Student: This site looks awkward. The target offers a greasy, aromatic surface of tyrosine, tryptophan and phenylalanine, but acids and bases are scattered through it. A binder has to cover the rings without leaving the charges unanswered. The target is a putative acetyltransferase from Corallococcus, perhaps only one domain of it, and the binder is a nanobody.
Target sequence: MADRGQDGGGLVGYCCYGPTPMTEHAFDLYWIASAPEVRGQGIGAQLISSMEGDLRRRRARLIRVETSATEAYGPTRGFYASMKYGEEARIRDFYKQGDDLIILTKRL
Starting binder sequence: QVQLVESGGGLVQPGRSLRLSCAASGYTISYFGSAWYRQAPGKQRELVASIFRGDITFYADSVKGRFTISRDNGKNTVYLQMNSLKPEDTAVYYCNVGNGAYWGQGTQVTVSS

Predicted structure:
Amino acid sequence: MADRGQDGGGLVGYCCYGPTPMTEHAFDLYWIASAPEVRGQGIGAQLISSMEGDLRRRRARLIRVETSATEAYGPTRGFYASMKYGEEARIRDFYKQGDDLIILTKRL
Amino acid sequence: QVQLVESGGGLVQPGRSLRLSCAASGYTISYFGSAWYRQAPGKQRELVASIFRGDITFYADSVKGRFTISRDNGKNTVYLQMNSLKPEDTAVYYCNVGNGAYWGQGTQVTVSS
């Protein structure tokens, strides 16, 4: 399942999330993005807060995010940290040498 | 260095089809999500379609049923098949990969009589 967070002004930003397979209360956040023209306007935080509100209503307990340890994803990791997501696990060289998988979580 | 090359845009008549391609180098698209956005003159860039791990897809309501996002992981390329094109689909189309981190420079699609 994929839901989007948006205002009636169109799809300037969205996030996509759904149930984690084989779990009772976990959800994956697959994607969060906003158009470059609206970056820095808090759209990402609004989308995350909207998703978390929906997931609390659906009785979720755990949100899971997969990301990369490389420098290209540093700002993304910083954003999630500011939203109180923390590193749960890391697999070294998962994608390729020098490119670790990082699993971030937030408990609701 | 990550590079994205969009192609497949052009001028077409209403009702016709185009297929956009976004070939990535320096990055493996199969690990994360990919998306197509578009920007019409004087408007903000808007999401058109996205594809995520497990080939989970999402479409804007205005294109659902007409557009299909797909990818070929062997070619490291994401596609947008655009059928039944309308004048309101006229825009610059942008590829967005790397879970939102990388943007292409765009390809123009013009639907006009």
């Amino acid at each position: 399942m994929a839901d989007r967070g948006q205002d009636g002004g169109g799809l300037v930003g969205y996030c996509c999330y759904g149930p984690t397979p084989m779990t009772e209360h976990a959800f994956d956040l697959y994607w969060i993005a906003s158009a470059p023209e609206v970056r820095g306007q808090g759209i990402g935080a609004q989308l995350i807060s909207s998703m978390e509100g929906d997931l609390r209503r659906r009785r979720a307990r755990l949100i899971r995010v997969e990301t990369s340890a490389t420098e290209a994803y540093g700002p993304t990791r910083g954003f999630y940290a500011s939203m109180k997501y923390g590193e749960e696990a890391r697999i070294r060289d998962f994608y390729k040498q020098g490119d670790d998988l990082i699993i971030l979580t937030k408990r609701l | 260095q990550v590079q994205l090359v969009e192609s497949g845009g052009g001028l077409v008549q209403p009702g016709r089809s185009l297929r956009l391609s976004c070939a990535a180098s320096g990055y493996t698209i199969s690990y994360f999500g990919s998306a197509w956005y578009r920007q019409a003159p004087g408007k903000q860039r808007e999401l058109v379609a996205s594809i995520f791990r497990g080939d989970i897809t999402f479409y804007a309501d205005s294109v659902k049923g007409r557009f299909t996002i797909s990818r070929d992981n062997g070619k490291n390329t994401v596609y947008l098949q655009m059928n039944s094109l309308k004048p309101e689909d006229t825009a610059v189309y942008y590829c967005n990969v790397g879970n939102g981190a990388y943007w292409g420079q765009g390809t123009q699609v013009t639907v006009s009589s």

Tutor: Number each chain sequentially as shown. Remember too that everything here is computed: a model predicts the complexes and scores their interfaces, and nothing has been measured.

Student: Trial 1 is F32R, in CDR1. The binder's Phe32 lies against the target's Thr67, Ser68, Tyr73 and Tyr95. Is the mutation bad news for binding?

Tutor: No, the prediction is good news: it ranks better and becomes the best design so far. Arg32 forms a salt bridge with the target's Asp99, hydrogen-bonds to Ser68 and still covers Tyr95. Probably the positive charge suits that acid, which phenylalanine couldn't answer.

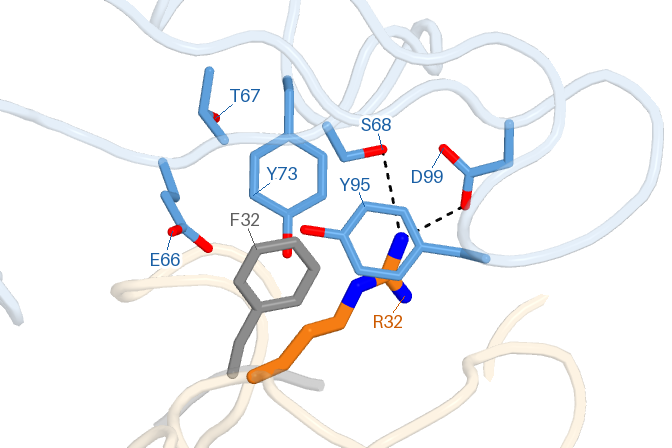
Close-up of F32R near the target's Ser68, Tyr95 and Asp99, with the old side chain gray, the new one orange and the target's residues blue. Only one of the repeated predictions is pictured each time, with dashes for its possible hydrogen bonds; the text goes by what most predictions agree on, which may be fewer bonds.

Student: Trial 2 combines R32W and S34D in CDR1 with V97L in CDR3. Arg32 has the contacts you just described, while the binder's Ser34 and Val97 only graze the target's Trp31. Which way would binding move?

Tutor: Downward, most likely; the model ranks it worse, so Arg32, Ser34 and Val97 stay. Trp32 leans on the target's Glu66, Thr67 and Tyr95, while Asp34 and Leu97 make no lasting contact. The lost charge pair with Asp99 may contribute, but three mutations came together.

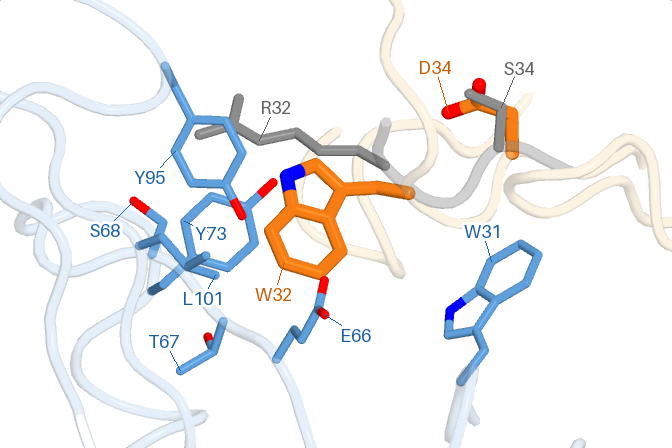
Close-up of R32W and S34D near the target's Trp31, Glu66, Thr67 and Tyr95.

Student: Trial 3 is A101I, in CDR3. The binder's Ala101 just brushes the target's Ala72. Harmful or helpful to the complex?

Tutor: Helpful, by the prediction, and it is carried forward. Ile101 sits against the target's Ala72 and Tyr73. The larger greasy side chain probably covers more of that nonpolar surface. Arg32 loses its hydrogen bond to Ser68, yet the design still ranks better.

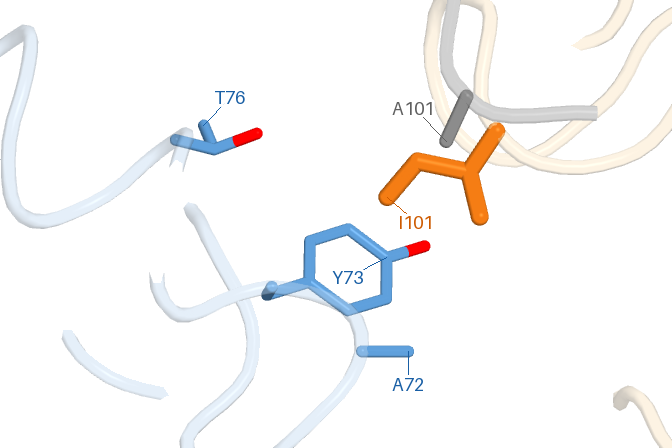
Close-up of A101I near the target's Ala72 and Tyr73.

Student: Trial 4 is G98A, also in CDR3, where the binder's Gly98 has only slight contact with the target's Tyr73. Would it be bad news?

Tutor: Yes, predicted bad news; it ranks worse, and Gly98 stays. Ala98 does rest on Tyr73, but contacts elsewhere disappear, including those of the binder's Ala35 and Tyr37 with the target's Trp31. Perhaps one added methyl group gains less than those losses cost.

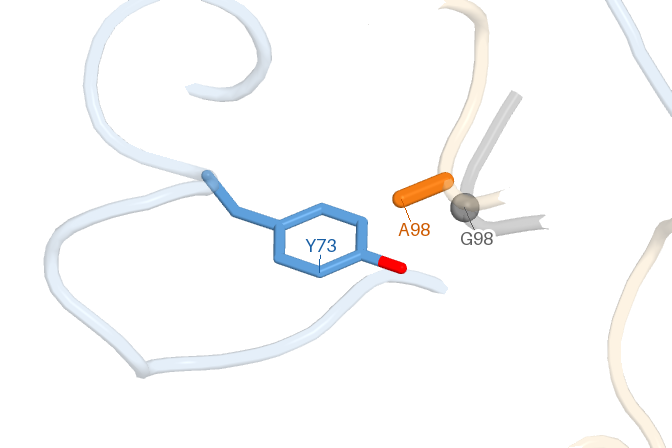
Close-up of G98A near the target's Tyr73.

Student: Trial 5 joins F52Y in CDR2 with N96D and N99Q in CDR3. The binder's Phe52 covers the target's Cys16, Tyr30 and Trp31. Asn96 lies on Trp31, and Asn99 touches Trp31 and Ile32, with a hydrogen bond to Ile32's backbone. If the best design so far took on all three, where would binding go?

Tutor: Down, by the prediction, so none is kept. Tyr52 retains only Tyr30, Asp96 merely skims Trp31, and Gln99 stays on Trp31 but bonds to Tyr30's backbone instead. Thinner coverage could be the reason, though the trio can't say which mutation matters.

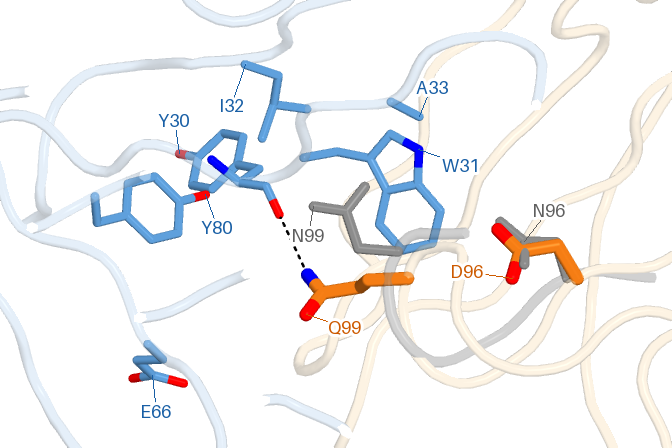
Close-up of N99Q and N96D near the target's Tyr30, Trp31 and Ile32.

Student: Trial 6 tests F52Y alone, with Phe52 still lying over Cys16, Tyr30 and Trp31. Is it harmful or helpful?

Tutor: Harmful, the model predicts; it ranks worse, and Phe52 remains. Yet Tyr52 covers the same three target residues, so the contacts don't explain the drop.

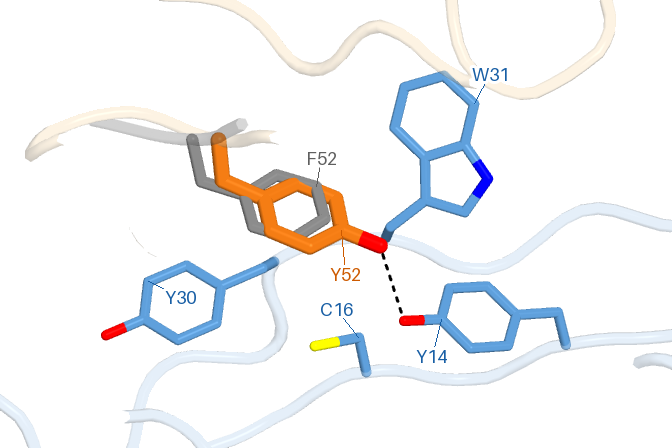
Close-up of F52Y near the target's Cys16, Tyr30 and Trp31.

Student: Trial 7 pairs F52Y with two CDR3 mutations, N96Y and G98Y. Phe52 and Asn96 both lie against the target's Trp31, and Gly98 just meets Tyr73. Is this bad news?

Tutor: Yes, and the predicted fall is large; all three are dropped. Tyr98 gains Ala72 and Tyr73, including a hydrogen bond to Tyr73's backbone. But Tyr52 loses Cys16, and Tyr96 leaves Trp31 for a faint touch on the target's Ser34, Ala35 and Pro36. The bulk added in CDR3 may disturb the fit, though the mutations aren't separated.

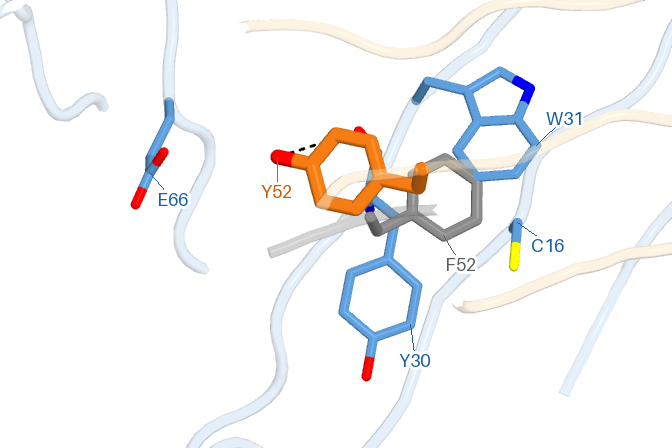
Close-up of F52Y near the target's Cys16, Tyr30 and Trp31.

Student: Trial 8 is R53G, in CDR2. The binder's Arg53 forms salt bridges with the target's Asp28 and Glu66 and lies along Tyr30, although Arg64, of like charge, is close. Which direction?

Tutor: Sharply downward, most likely, so Arg53 stays. The model can't place Gly53 with confidence, leaving no reliable new contacts to read. Glycine has no charge to offer the two acids, which is the likely reason.

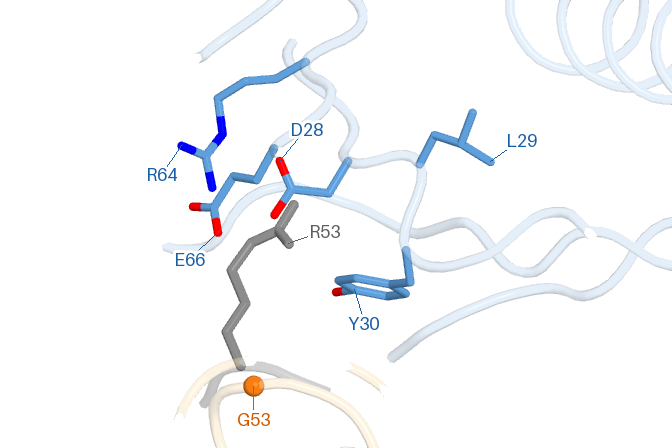
Close-up of R53G near the target's Asp28, Tyr30, Arg64 and Glu66.

Student: Trial 9 is G100I in CDR3, where the binder's Gly100 scarcely meets the target's Trp31. Helpful or harmful?

Tutor: Harmful, according to the prediction, and Gly100 is retained. Ile100 gains contact with the target's Ala33 and Arg39, so the local contacts don't account for the worse ranking.

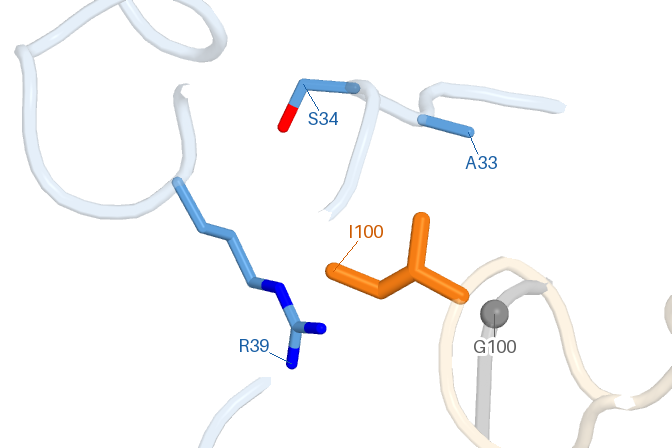
Close-up of G100I near the target's Ala33 and Arg39.

Student: Trial 10 brings G33I in CDR1, R53F in CDR2 and Y102M in CDR3. Arg53 holds its two acids, Gly33 is at the edge of Trp31, and Tyr102 is at the edge of Ala72. Would that be bad news for binding?

Tutor: Yes, with a large predicted loss; nothing is carried forward. The variant's placement is too uncertain to describe new contacts. Losing Arg53's charge is a plausible cause, in line with R53G, but the other two mutations can't be cleared.

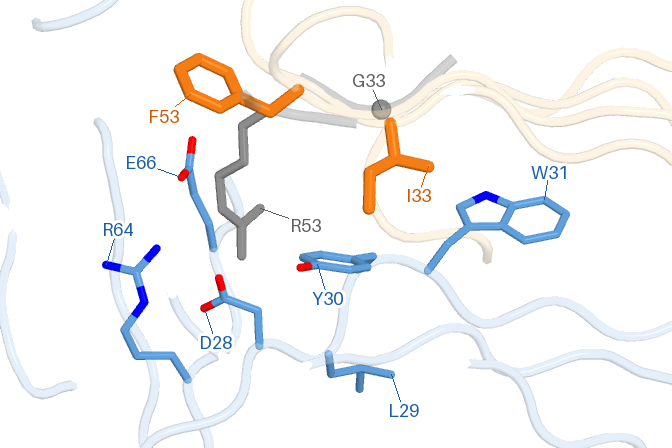
Close-up of R53F and G33I near the target's Asp28, Trp31 and Glu66.

Student: Trial 11 takes G54Y and F58K in CDR2 with N99Q in CDR3. The binder's Gly54 has no lasting contact, Phe58 covers the target's Met1 neighbor Ala2 and also Cys16, and Asn99 has its place by Trp31 and Ile32. Where does binding go?

Tutor: Upward, most likely; all three are carried into the new best design so far. Tyr54 reaches the target's Pro21, Asp28 and Tyr30, with hydrogen bonds to Asp28 and Arg64. Lys58 has only marginal contact with Met1 and Ala2, and Gln99 keeps Trp31 and the bond to Ile32's backbone. Tyr54, both aromatic and polar, may suit its mixed surroundings, but the gain belongs to the group.

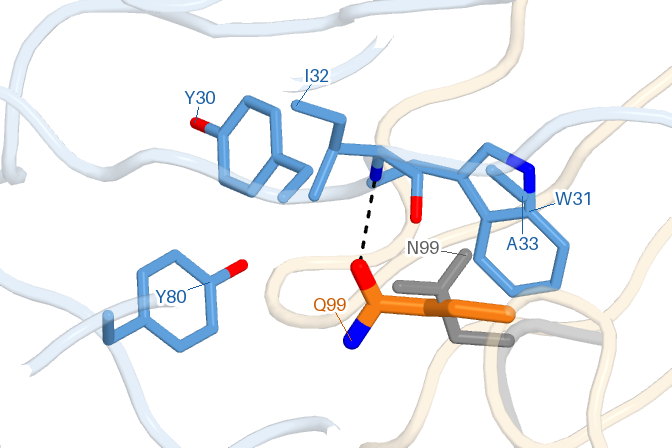
Close-up of N99Q near the target's Trp31 and Ile32.

Student: Trial 12 is G26Y in CDR1. The backbone of the binder's Gly26 hydrogen-bonds to the target's Lys96. Harmful or helpful?

Tutor: Neither; the prediction is roughly flat, and Gly26 stays. Tyr26 loses that bond and only skims Lys96. Perhaps this bond contributes little to the predicted binding.

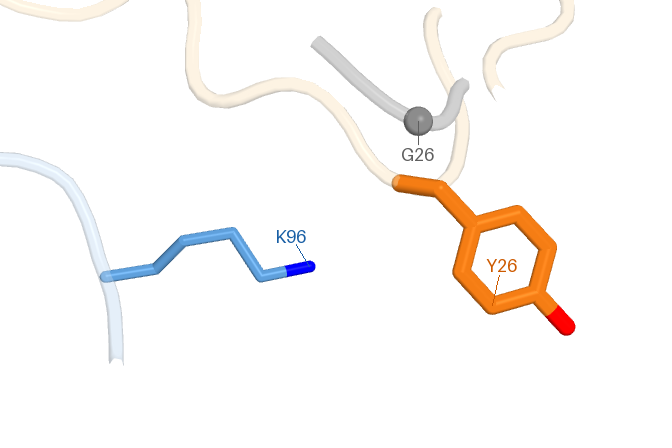
Close-up of G26Y near the target's Lys96.

Student: Trial 13 puts R32M and G33W in CDR1 with Q99L in CDR3. Arg32 pairs with Asp99 and covers Tyr95, Gly33 skirts Trp31, and Gln99 holds Trp31 and Ile32's backbone. Bad news?

Tutor: Yes, predicted to be much worse, so all three are rejected. No trustworthy placement emerges for the new side chains. Methionine can't replace arginine's charge, nor leucine glutamine's hydrogen bond; either could matter, but the trial doesn't separate them.

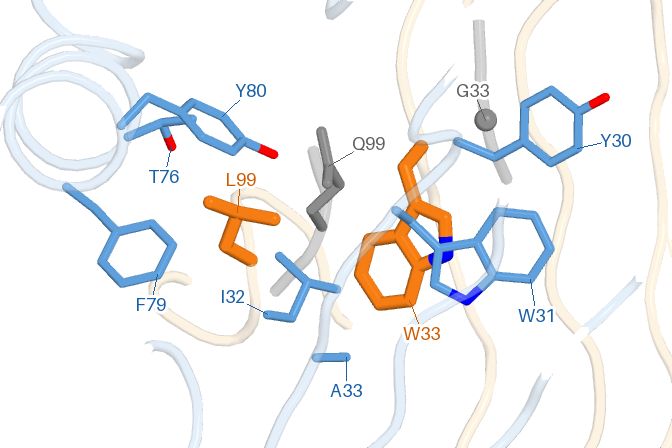
Close-up of Q99L and G33W near the target's Trp31 and Ile32.

Student: Trial 14 returns to F52Y alone, now beside Tyr54, Lys58 and Gln99. Phe52 still covers Cys16, Tyr30 and Trp31. Which way this time?

Tutor: Probably nowhere; predicted binding stays level, and Phe52 remains. Tyr52 covers the same three residues. The earlier loss has vanished in this new setting, but the contacts don't show why.

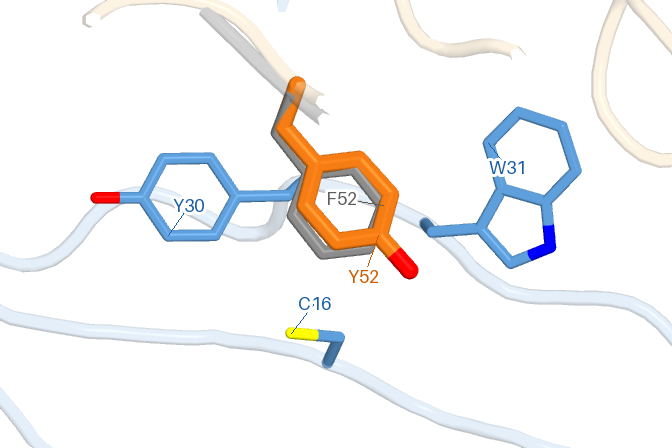
Close-up of F52Y, on the later design, near the target's Cys16, Tyr30 and Trp31.

Student: Trial 15 combines Y31R in CDR1, F52Y in CDR2 and N96D in CDR3. The binder's Tyr31 has no lasting contact, while Phe52 and Asn96 keep their places on Trp31. Helpful or harmful?

Tutor: Helpful, by the prediction; all three are carried forward. Arg31 forms a salt bridge with the target's Glu66 and rests on Phe94, despite Arg64 nearby. Tyr52 and Asp96 preserve the old contacts. Arg31's new charge pair may help, since F52Y alone was flat on this background, but Y31R and N96D aren't separated.

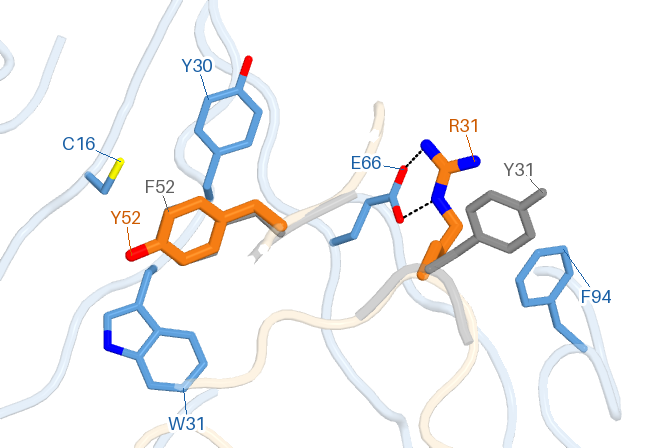
Close-up of F52Y and Y31R near the target's Trp31, Glu66 and Phe94.

Student: Trial 16 is Y52I, in CDR2, replacing the tyrosine that covers Cys16, Tyr30 and Trp31. Is that bad news?

Tutor: Yes, and severely so in the prediction; Tyr52 stays. Ile52 touches the same three residues, but it has no aromatic ring to set against Tyr30 and Trp31, which may be the reason.

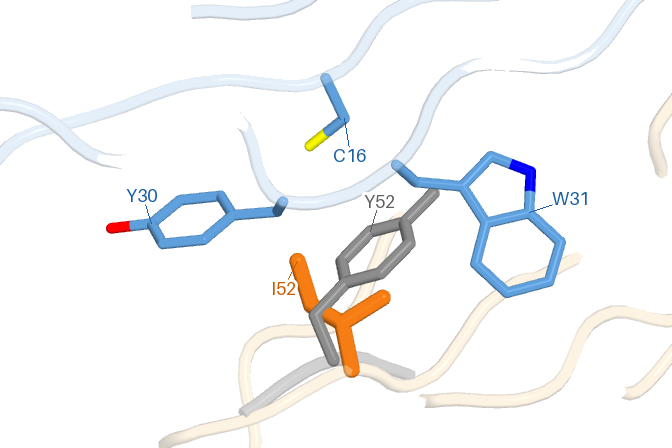
Close-up of Y52I near the target's Cys16, Tyr30 and Trp31.

Student: Trial 17 is R32G, in CDR1, removing the side chain that pairs with Asp99 and covers Tyr95. Which direction?

Tutor: Far downward, most likely, so Arg32 stays. Gly32 has only a slight touch on Tyr73, and the whole predicted pose shifts. Losing the charge that answers Asp99 is the probable reason.

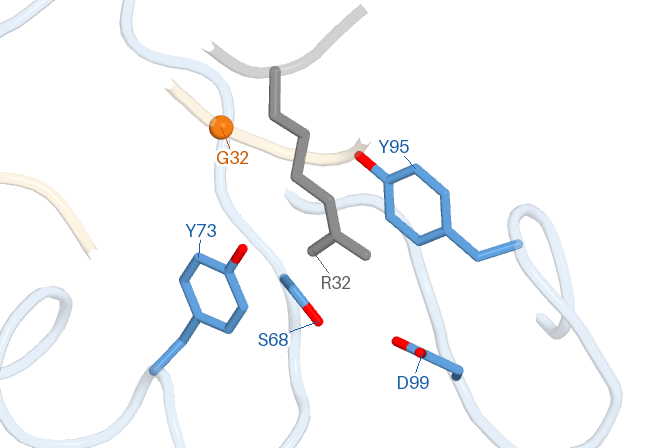
Close-up of R32G near the target's Tyr73, Tyr95 and Asp99.

Student: Trial 18 joins Y54K in CDR2 with G98F and Y102F in CDR3. Tyr54 has Pro21, Tyr30 and hydrogen bonds to Asp28 and Arg64; Gly98 grazes Tyr73, and Tyr102 lies against it. Harmful or helpful?

Tutor: Harmful, with a large predicted drop, and all three are discarded. The new contacts can't be read reliably. Lysine near the target's Arg64 could add repulsion, but the mutations came together.

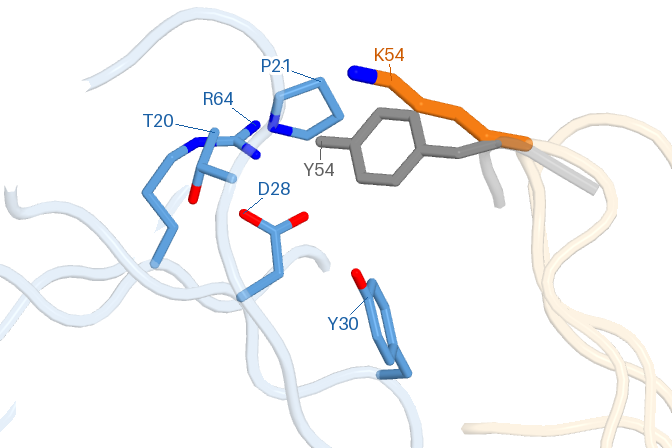
Close-up of Y54K, laid onto the earlier design's pose, near the target's Pro21, Asp28, Tyr30 and Arg64.

Student: So which design finishes on top?

Tutor: The one from trial 15, predicted to be far better than the start. It carries Y31R, F32R, F52Y, G54Y, F58K, N96D, N99Q and A101I.
Final binder sequence: QVQLVESGGGLVQPGRSLRLSCAASGYTISRRGSAWYRQAPGKQRELVASIYRYDITKYADSVKGRFTISRDNGKNTVYLQMNSLKPEDTAVYYCDVGQGIYWGQGTQVTVSS

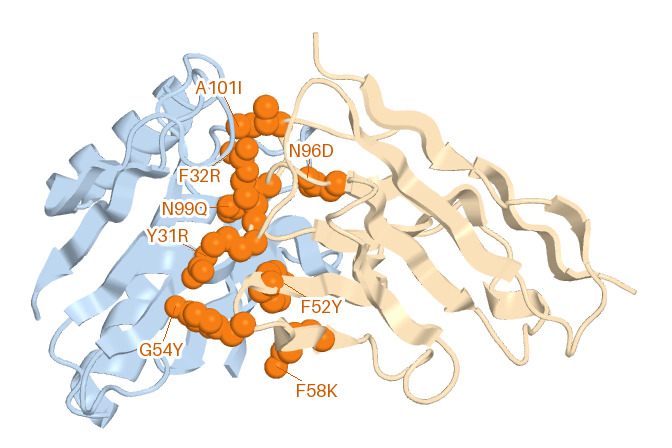
The whole final complex, with the target pale blue, the binder pale orange and the side chains that differ from the start shown as orange spheres.

Student: What does this target want from a binder, then?

Tutor: The predictions favor positive charge where the target is acidic: Arg53 for Asp28 and Glu66, and Arg32 for Asp99. Removing either alone costs a lot. Arg31 beside Glu66 looks promising, though it arrived in a group. Position 52 favors an aromatic ring over Tyr30 and Trp31; phenylalanine and tyrosine both serve, while isoleucine does badly. At 101, a greasy isoleucine suits Ala72 and Tyr73. Tyr54 and Gln99, able to make both polar and nonpolar contacts, look useful, but neither was tested alone. Keep glycine at 98 and 100: alanine at 98 and isoleucine at 100 each lose alone, and larger residues at 98 appear only in losing groups. Above all, avoid trading the key arginines for neutral side chains, and don't assume that more contact means better predicted binding.